# Engineering a nanobody against a Pseudomonas pilin assembly protein

The target is a pilin assembly protein from Pseudomonas, or possibly one domain of it.

Target sequence: MNAKTLVASWIAEKQHYLHSLQTTPTSSAAARLRDLALPAEQQAQVLALLDCALSDQLYTLLLGLDGAASVGGLQHDFALYNEAGQALTGSGELEAEAYAQLHEAQA

Starting nanobody: EVQLVESGGGLVQPGGSLTLSCAASGFTVSSYRMAWYRQAPGKKRELVAGVTTRGKTNYMDSVKGRFTISRDNAKNSVYLQMNSLRAEDTAVYYCAAFNADYPLEPYWGQGTLVTVSS

Backbone model:
Amino acid sequence: MNAKTLVASWIAEKQHYLHSLQTTPTSSAAARLRDLALPAEQQAQVLALLDCALSDQLYTLLLGLDGAASVGGLQHDFALYNEAGQALTGSGELEAEAYAQLHEAQA
Amino acid sequence: EVQLVESGGGLVQPGGSLTLSCAASGFTVSSYRMAWYRQAPGKKRELVAGVTTRGKTNYMDSVKGRFTISRDNAKNSVYLQMNSLRAEDTAVYYCAAFNADYPLEPYWGQGTLVTVSS
């Protein structure tokens, strides 16, 4: 487990969530989207907007873990480790991977 | 108007050194996270080094021990000292400024080219 695979797994979780909004009507967000009764094209546009907004939040939070952004108005030196005890924070690798996978990906 | 102007790029032999400078105007560098990014031909832009408003520095693994980022608040400038340069360091280097509260809207310079070849 390293910064690259951690960021990739958070992005995969976002994609799983976006898919669930269309296929699993158990969440409050899915219910609200369904209640809008949008034509298919407009529903796709809303899902694309959500994709962008969630990516922005993931980027901000990942930078926050590496001390590069404020989270809730606070900056901290977080310490996150994998199961092997290797640090995932403090080296700038999370910031670098967040930029490469979320910012430059043109999605 | 906010501007970041990089300088100091050029052609250098492997093992050589360069100092990149980034002069900022329209904001105070001490209030921002400052960073150097680079983009090699055919590759995505990547983080090289950064310094927080609190002075903490971070480096990508491949440049640790060879590159040093520093900030001069009196000159409103940021520097990248690059030592032991390698061919793979060849890239356009960009200065970037991030407001910690709005990290999605960084300011970028125009870039300065560094070419490492014999």

The site on the target comprises helical surfaces around Tyr59 and from Glu93 to Tyr99, together with loops bearing Ala68 to Ser70, Gln75, Asp77 and Gly90 to Gly92. Numbering is sequential along each chain and follows no antibody scheme. All structures and binding outcomes here are computed predictions, not measurements.

Trial 1. The starting nanobody, the first running best, receives K56N/A100K. Lys56 in CDR2 grazes target Asp77 and Gly90, while Ala100 in CDR3 rests against target Ala69 and Gln75 and shares a backbone hydrogen bond with Ser70. With K56N/A100K, predicted binding goes down. The variant cannot be placed reliably on the target, so its contacts offer no explanation, and neither substitution can be singled out.

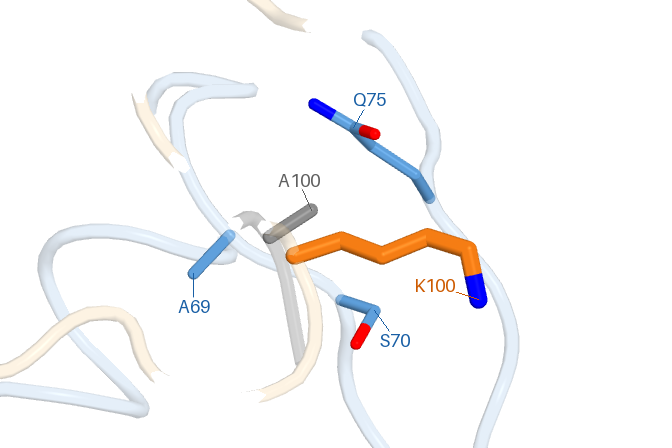
A100K beside target Ala69, Ser70 and Gln75, with the old side chain gray, the new one orange and target residues blue. Each close-up shows one of several predicted models, with close polar atoms joined by dashes; the text follows the consensus of the predictions, so the two can differ.

Trial 2. D101E lengthens a CDR3 aspartate that hydrogen-bonds to target Ser70. Against the target, the variant is predicted to perform on par with the running best, and it is set aside. Glu101 only brushes the serine, which suggests that the original bond contributes little.

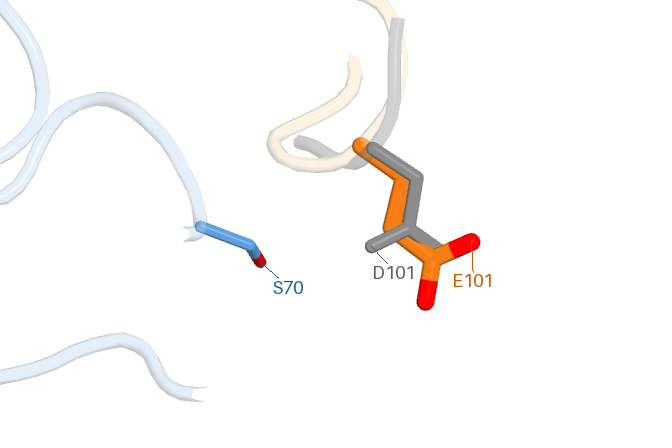
D101E beside target Ser70.

Trial 3. P106I replaces a CDR3 proline that has no steady contact with the target. The result is a tighter predicted binder and becomes the running best. Ile106 lies against target Tyr99 and His103. Elsewhere, binder Asn58 reaches target Ser91, and binder Pro103 meets target Tyr59, hydrogen-bonding to it through the proline's backbone. The branched hydrocarbon probably helps by covering aromatic surface, and removing a proline may also let the loop settle.

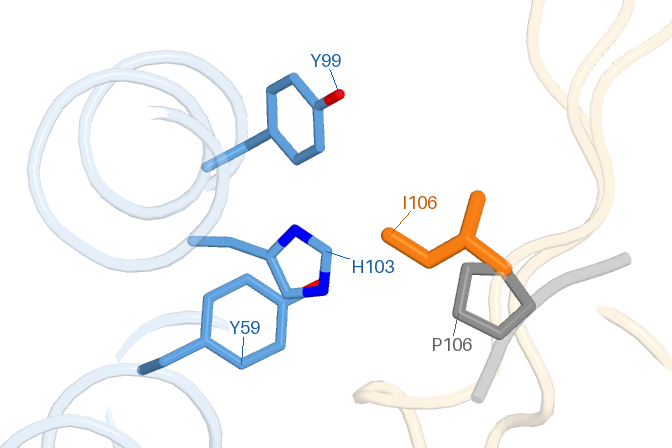
P106I with target Tyr59, Tyr99 and His103.

Trial 4. A100H enlarges an alanine whose main contact is now its backbone bond to target Ser70. The substitution tends to leave predicted binding alone and is not kept. His100 retains that bond, touches target Ala69, Ser70 and Gln75, and hydrogen-bonds to the glutamine, which binder Arg54 also reaches. The added polar contacts may only repay the cost of displacing water.

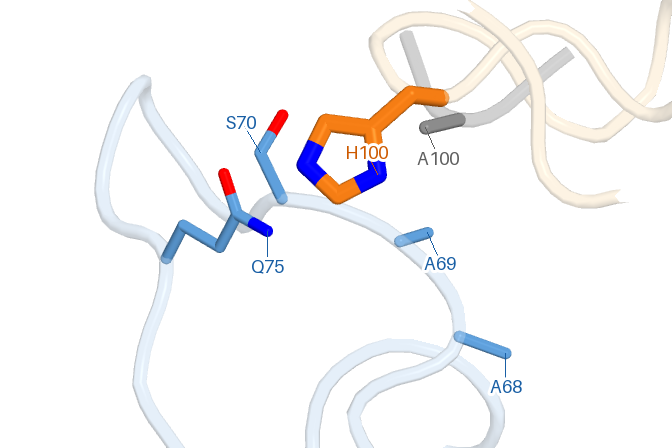
A100H with target Ala68, Ala69, Ser70 and Gln75.

Trial 5. P103S/L104H alters neighboring CDR3 residues. Pro103 sits against target Tyr59, Thr60, Leu63 and Ala69, its backbone bonded to the tyrosine, and binder Leu104 leans on target Asp56 and Tyr59. Predicted binding falls, and no dependable model of the complex emerges. Polar side chains may suit this partly hydrophobic patch poorly, although the two effects cannot be separated.

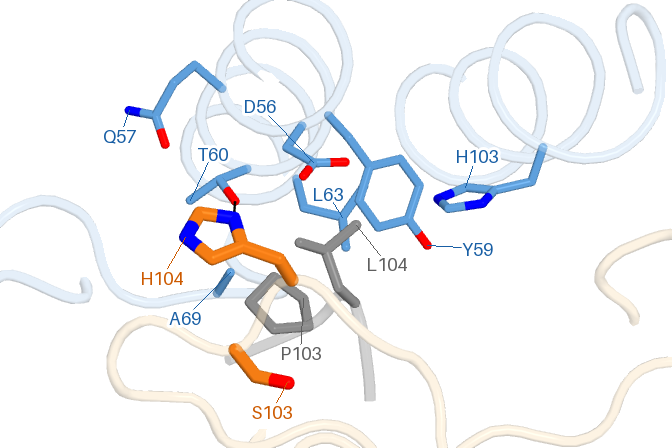
P103S/L104H with nearby target residues, including Asp56, Tyr59, Thr60 and Leu63.

Trial 6. F98H changes a CDR3 phenylalanine in light contact with target Tyr59, Leu63 and Glu95. The variant is expected to perform about as well as the running best, which stands. His98 merely skims target Leu63, Ala68 and Glu95. Binder Leu47 gains contact with target Glu95, while binder Pro103 loses its hold on target Tyr59 and Leu63, so gains and losses may cancel.

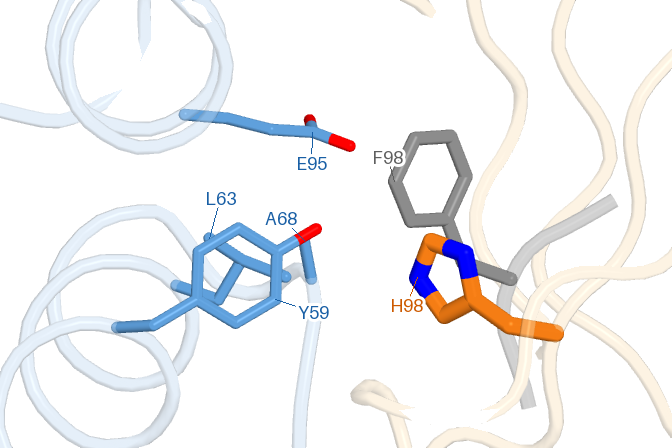
F98H among target Tyr59, Leu63, Ala68 and Glu95.

Trial 7. R33H/N58F changes two loops. Arg33 in CDR1 touches target Ala68 and forms a salt bridge with Glu95, and Asn58 in CDR2 lies on target Ser91 and Gly92. The resulting nanobody is modelled as a tighter binder, and both substitutions carry forward. Each new residue keeps the same partners, with His33 replacing the salt bridge by a hydrogen bond. Binder Tyr37 also bonds to target Glu95, binder Leu47 closes against it, and binder Lys56 meets target Gly90, though binder Pro103 leaves target Tyr59. A snugger fit around the glutamate and an aromatic ring over exposed loop backbone are both plausible causes, but neither is isolated.

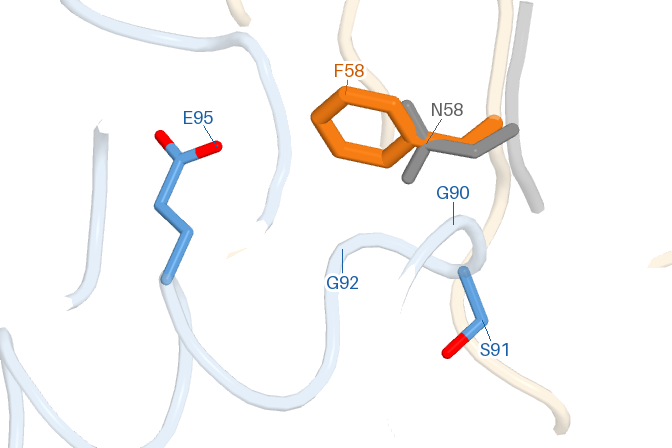
N58F with target Gly90, Ser91, Gly92 and Glu95.

Trial 8. Consider H33W, which replaces the histidine that touches target Ala68 and hydrogen-bonds to Glu95. It worsens predicted binding greatly. Trp33 still touches both residues but makes no hydrogen bond, and binder Leu47 loses contact with the glutamate. The larger ring probably disturbs the fit while depriving the carboxylate of a partner.

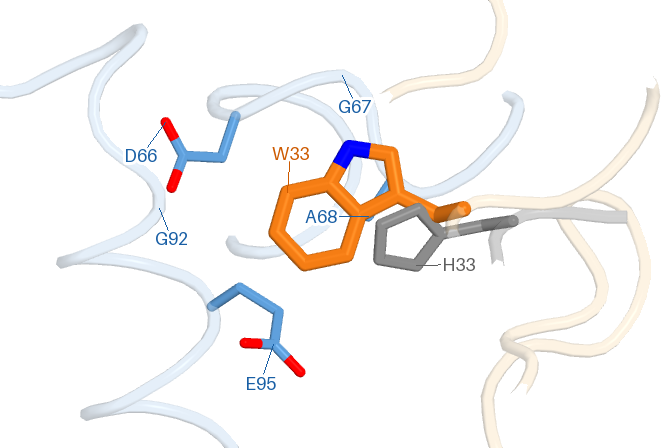
H33W with target Asp66, Gly67, Ala68, Gly92 and Glu95.

Trial 9. T52H replaces a CDR2 threonine resting on target Gly67. Predicted binding stays put, and the threonine is retained. His52 keeps that contact and adds a hydrogen bond to the backbone of target Asp66, perhaps worth no more than a bond to water.

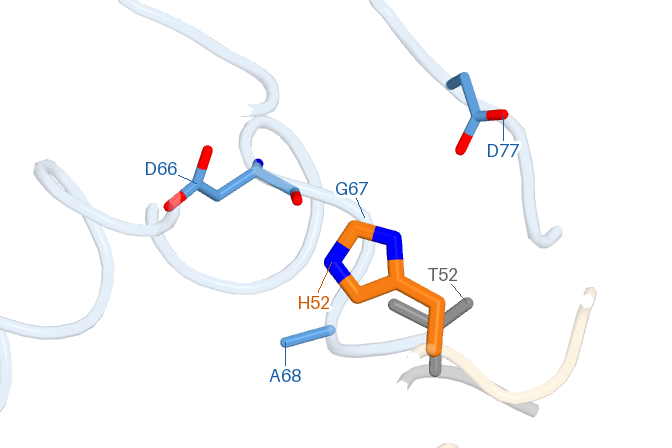
T52H with target Asp66, Gly67, Ala68 and Asp77.

Trial 10. F98H is now made in the design carrying R33H/N58F, where Phe98 presses against target Leu63. The variant is predicted to outperform the running best and takes its place. His98 hydrogen-bonds to the backbone of target Ala68, and binder Ala100 settles against target Ala69 and Gln75, although binder Tyr37 loses its bond to target Glu95. The same substitution made no such backbone bond in trial 6, so the intervening changes seem to have positioned the histidine to use its polar ring.

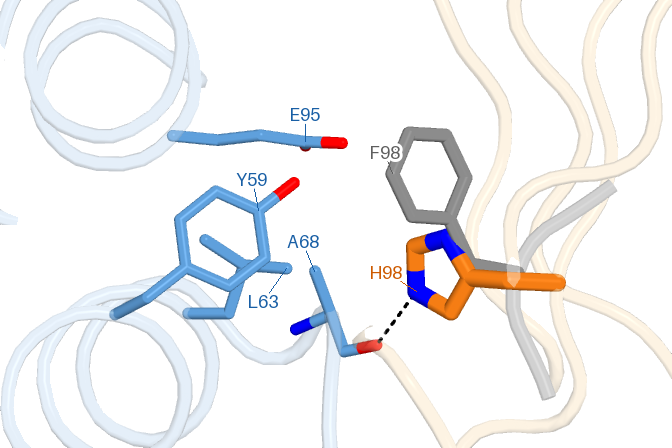
F98H with target Tyr59, Leu63, Ala68 and Glu95.

Trial 11. A100R puts a long, charged side chain where alanine fits against target Ala69 and Gln75 and pairs with the Ser70 backbone. The result is a far looser predicted binder than the running best. Arg100 keeps the backbone pairing, adds a bond to the serine and still touches the glutamine, as binder Arg54 now does. However, it leaves target Ala69, and binder His98 trades its bond to target Ala68 for contact with Tyr59. Since histidine was tolerated here in an earlier design, arginine's length or charge may be what unsettles the loop.

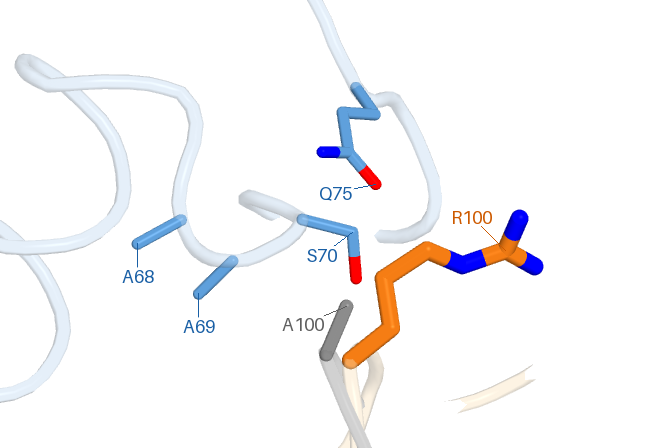
A100R with target Ala68, Ala69, Ser70 and Gln75.

Trial 12. Consider K56S, which shortens a lysine that touches target Gly90 and hydrogen-bonds to its backbone. It leaves predicted binding much as it was and is not adopted. Ser56 has no lasting contact with the target, so the flexible lysine's interactions appear dispensable.

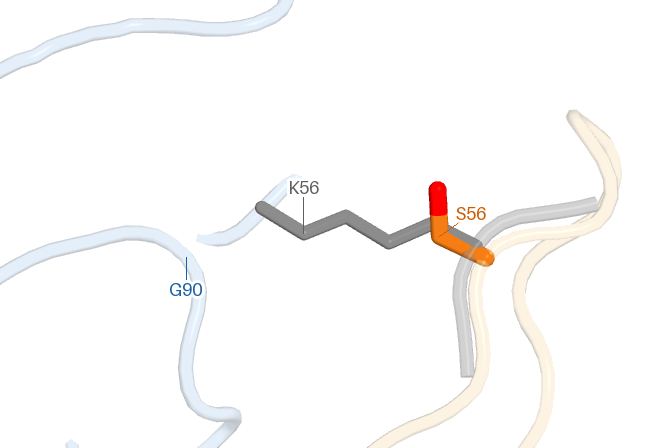
K56S beside target Gly90.

Trial 13. F58I replaces the ring lying over target Ser91 and Gly92. Computed binding holds steady, and phenylalanine stays. Ile58 covers the same residues, suggesting that this contact does not require an aromatic side chain.

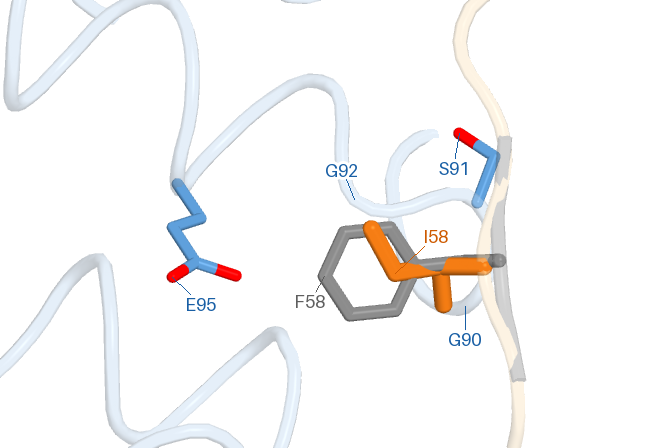
F58I with target Gly90, Ser91, Gly92 and Glu95.

Trial 14. R54S changes a CDR2 arginine that forms a salt bridge with target Asp77. The variant is predicted to match the running best, which is retained. Ser54 makes no stable contact with the target. The bridge probably adds little, as is common for charge pairs exposed to water.

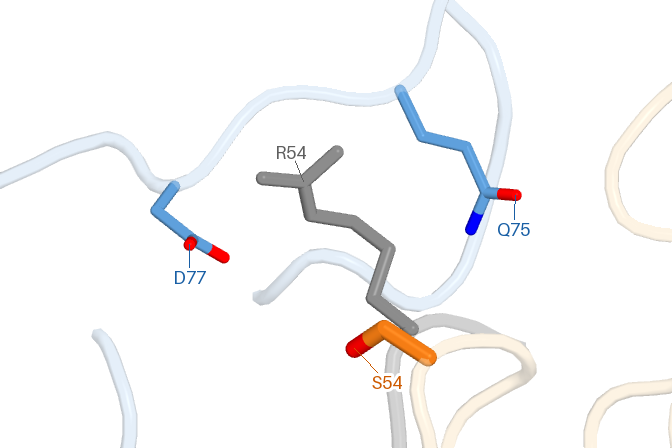
R54S with target Gln75 and Asp77.

Trial 15. R54N/A100L replaces both the arginine paired with target Asp77 and the alanine beside target Ala69, Ser70 and Gln75. The resulting nanobody is a looser predicted binder than the running best. Asn54 scarcely reaches the aspartate, while Leu100 keeps the alanine's contacts. Elsewhere, binder His98 and Asp101 lose their hydrogen bonds to target Ala68 and Ser70, and binder Lys56 no longer lies against target Gly90. Because Arg54 was dispensable in trial 14, leucine is the likelier cause, though it is not tested alone.

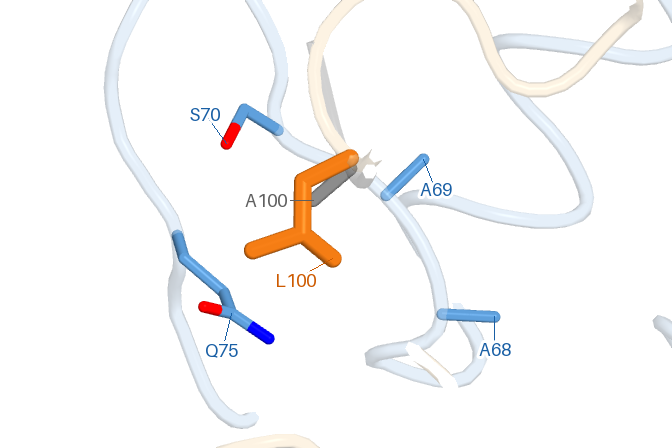
A100L with target Ala68, Ala69, Ser70 and Gln75.

Trial 16. K56R exchanges the lysine bonded to the backbone of target Gly90 for another basic residue. It has little effect on expected binding and is not carried forward. Arg56 keeps the glycine contacts and adds a salt bridge to target Asp77 and a bond to the Asp66 backbone. As serine is equally tolerated, polar contacts at this position seem to count for little.

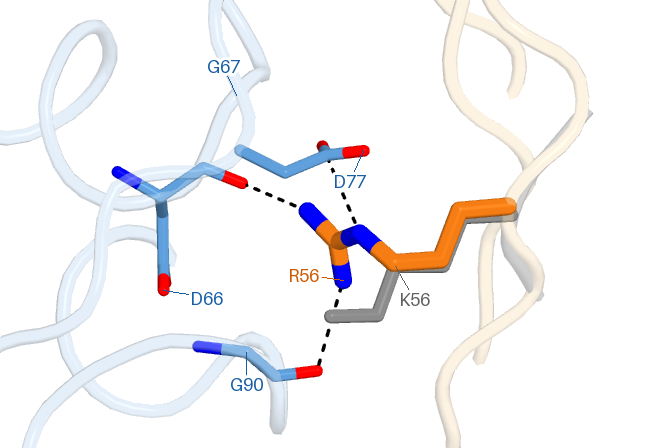
K56R with target Asp66, Gly67, Asp77 and Gly90.

Trial 17. H33Y/P103L replaces the histidine that touches target Ala68 and bonds to Glu95, along with the proline on target Thr60 and Ala69. Predicted binding drops sharply. Both new residues preserve those contacts, and Leu103 adds target Leu63. Binder Tyr37, Thr53 and Phe58 gain contacts too. However, binder His98 and Lys56 lose their bonds to the target backbone, and binder Ala100 leaves target Ala69. The added bulk may shift neighboring loops, but either substitution could be responsible.

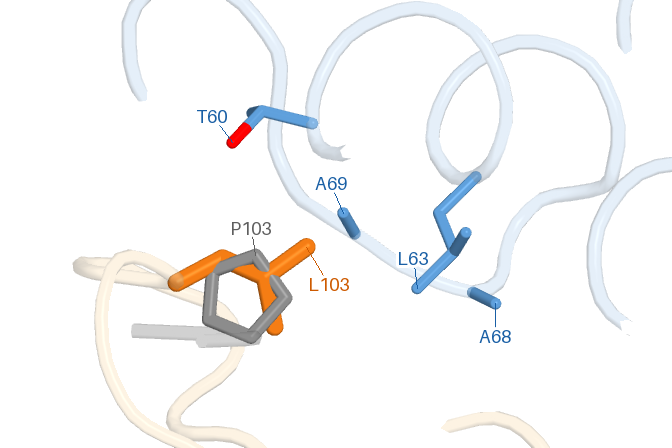
P103L with target Thr60, Leu63, Ala68 and Ala69.

Trial 18. K56R/H98F changes the residues that hydrogen-bond to the backbones of target Gly90 and Ala68, respectively. The variant is predicted to perform far worse than the running best. Arg56 makes the same contacts as in trial 16, while Phe98 returns to target Leu63 and cannot form the histidine's bond. Binder Tyr37, Thr53 and Pro103 gain contacts, but binder Ala100 loses target Ala69 and Gln75. Since K56R alone is neutral, the loss of His98 is the probable cause.

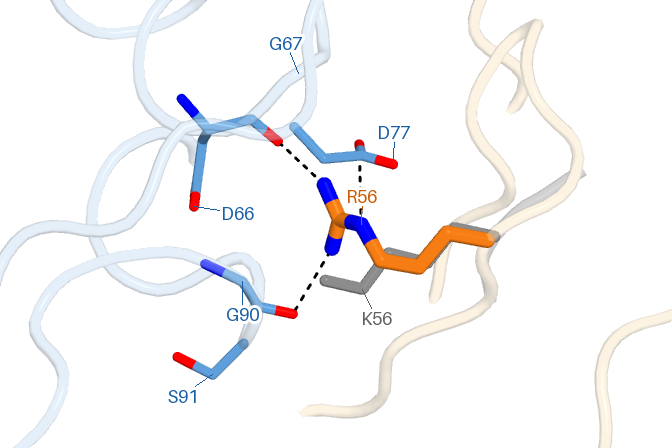
K56R with target Asp66, Gly67, Asp77, Gly90 and Ser91.

The best design overall comes from trial 10. It carries R33H/N58F/F98H/P106I and is predicted to bind far better than the starting nanobody, in a confidently modelled complex.

Final sequence: EVQLVESGGGLVQPGGSLTLSCAASGFTVSSYHMAWYRQAPGKKRELVAGVTTRGKTFYMDSVKGRFTISRDNAKNSVYLQMNSLRAEDTAVYYCAAHNADYPLEIYWGQGTLVTVSS

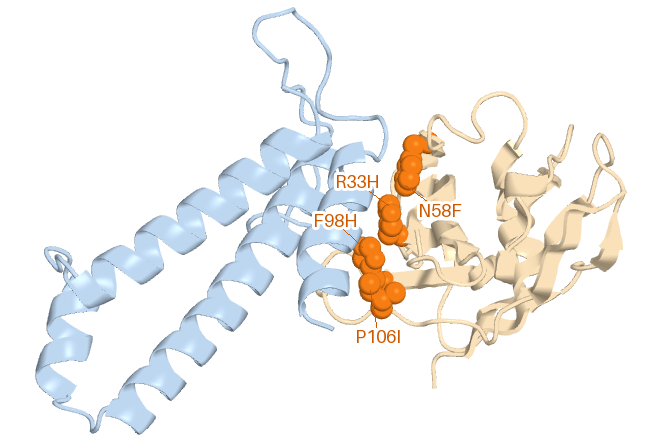
The final complex, with the target pale blue, the binder pale orange and side chains that differ from the start as orange spheres.

The predictions favor a binder that fits closely against the target's Ala68 to Ser70 loop and Glu95 while covering the nearby helical tyrosines. On the binder, this means a compact hydrogen-bonding histidine at 33, a histidine at 98 placed to reach the loop backbone, and a small residue such as alanine at 100. Nonpolar side chains supply the cover: binder Ile106 joins framework Tyr37 and Trp108 on target Tyr99, binder Pro103 and Leu104 lie along the helix bearing target Tyr59, and either phenylalanine or isoleucine serves at 58.

Binder positions 52, 54, 56 and 101 tolerate the single substitutions tried, and extra polar contacts there bring no predicted gain. The changes to avoid are tryptophan at 33, arginine at 100, the paired polar replacements at 103 and 104, and combinations that cost His98 its bond to the target backbone, even when they add contacts elsewhere.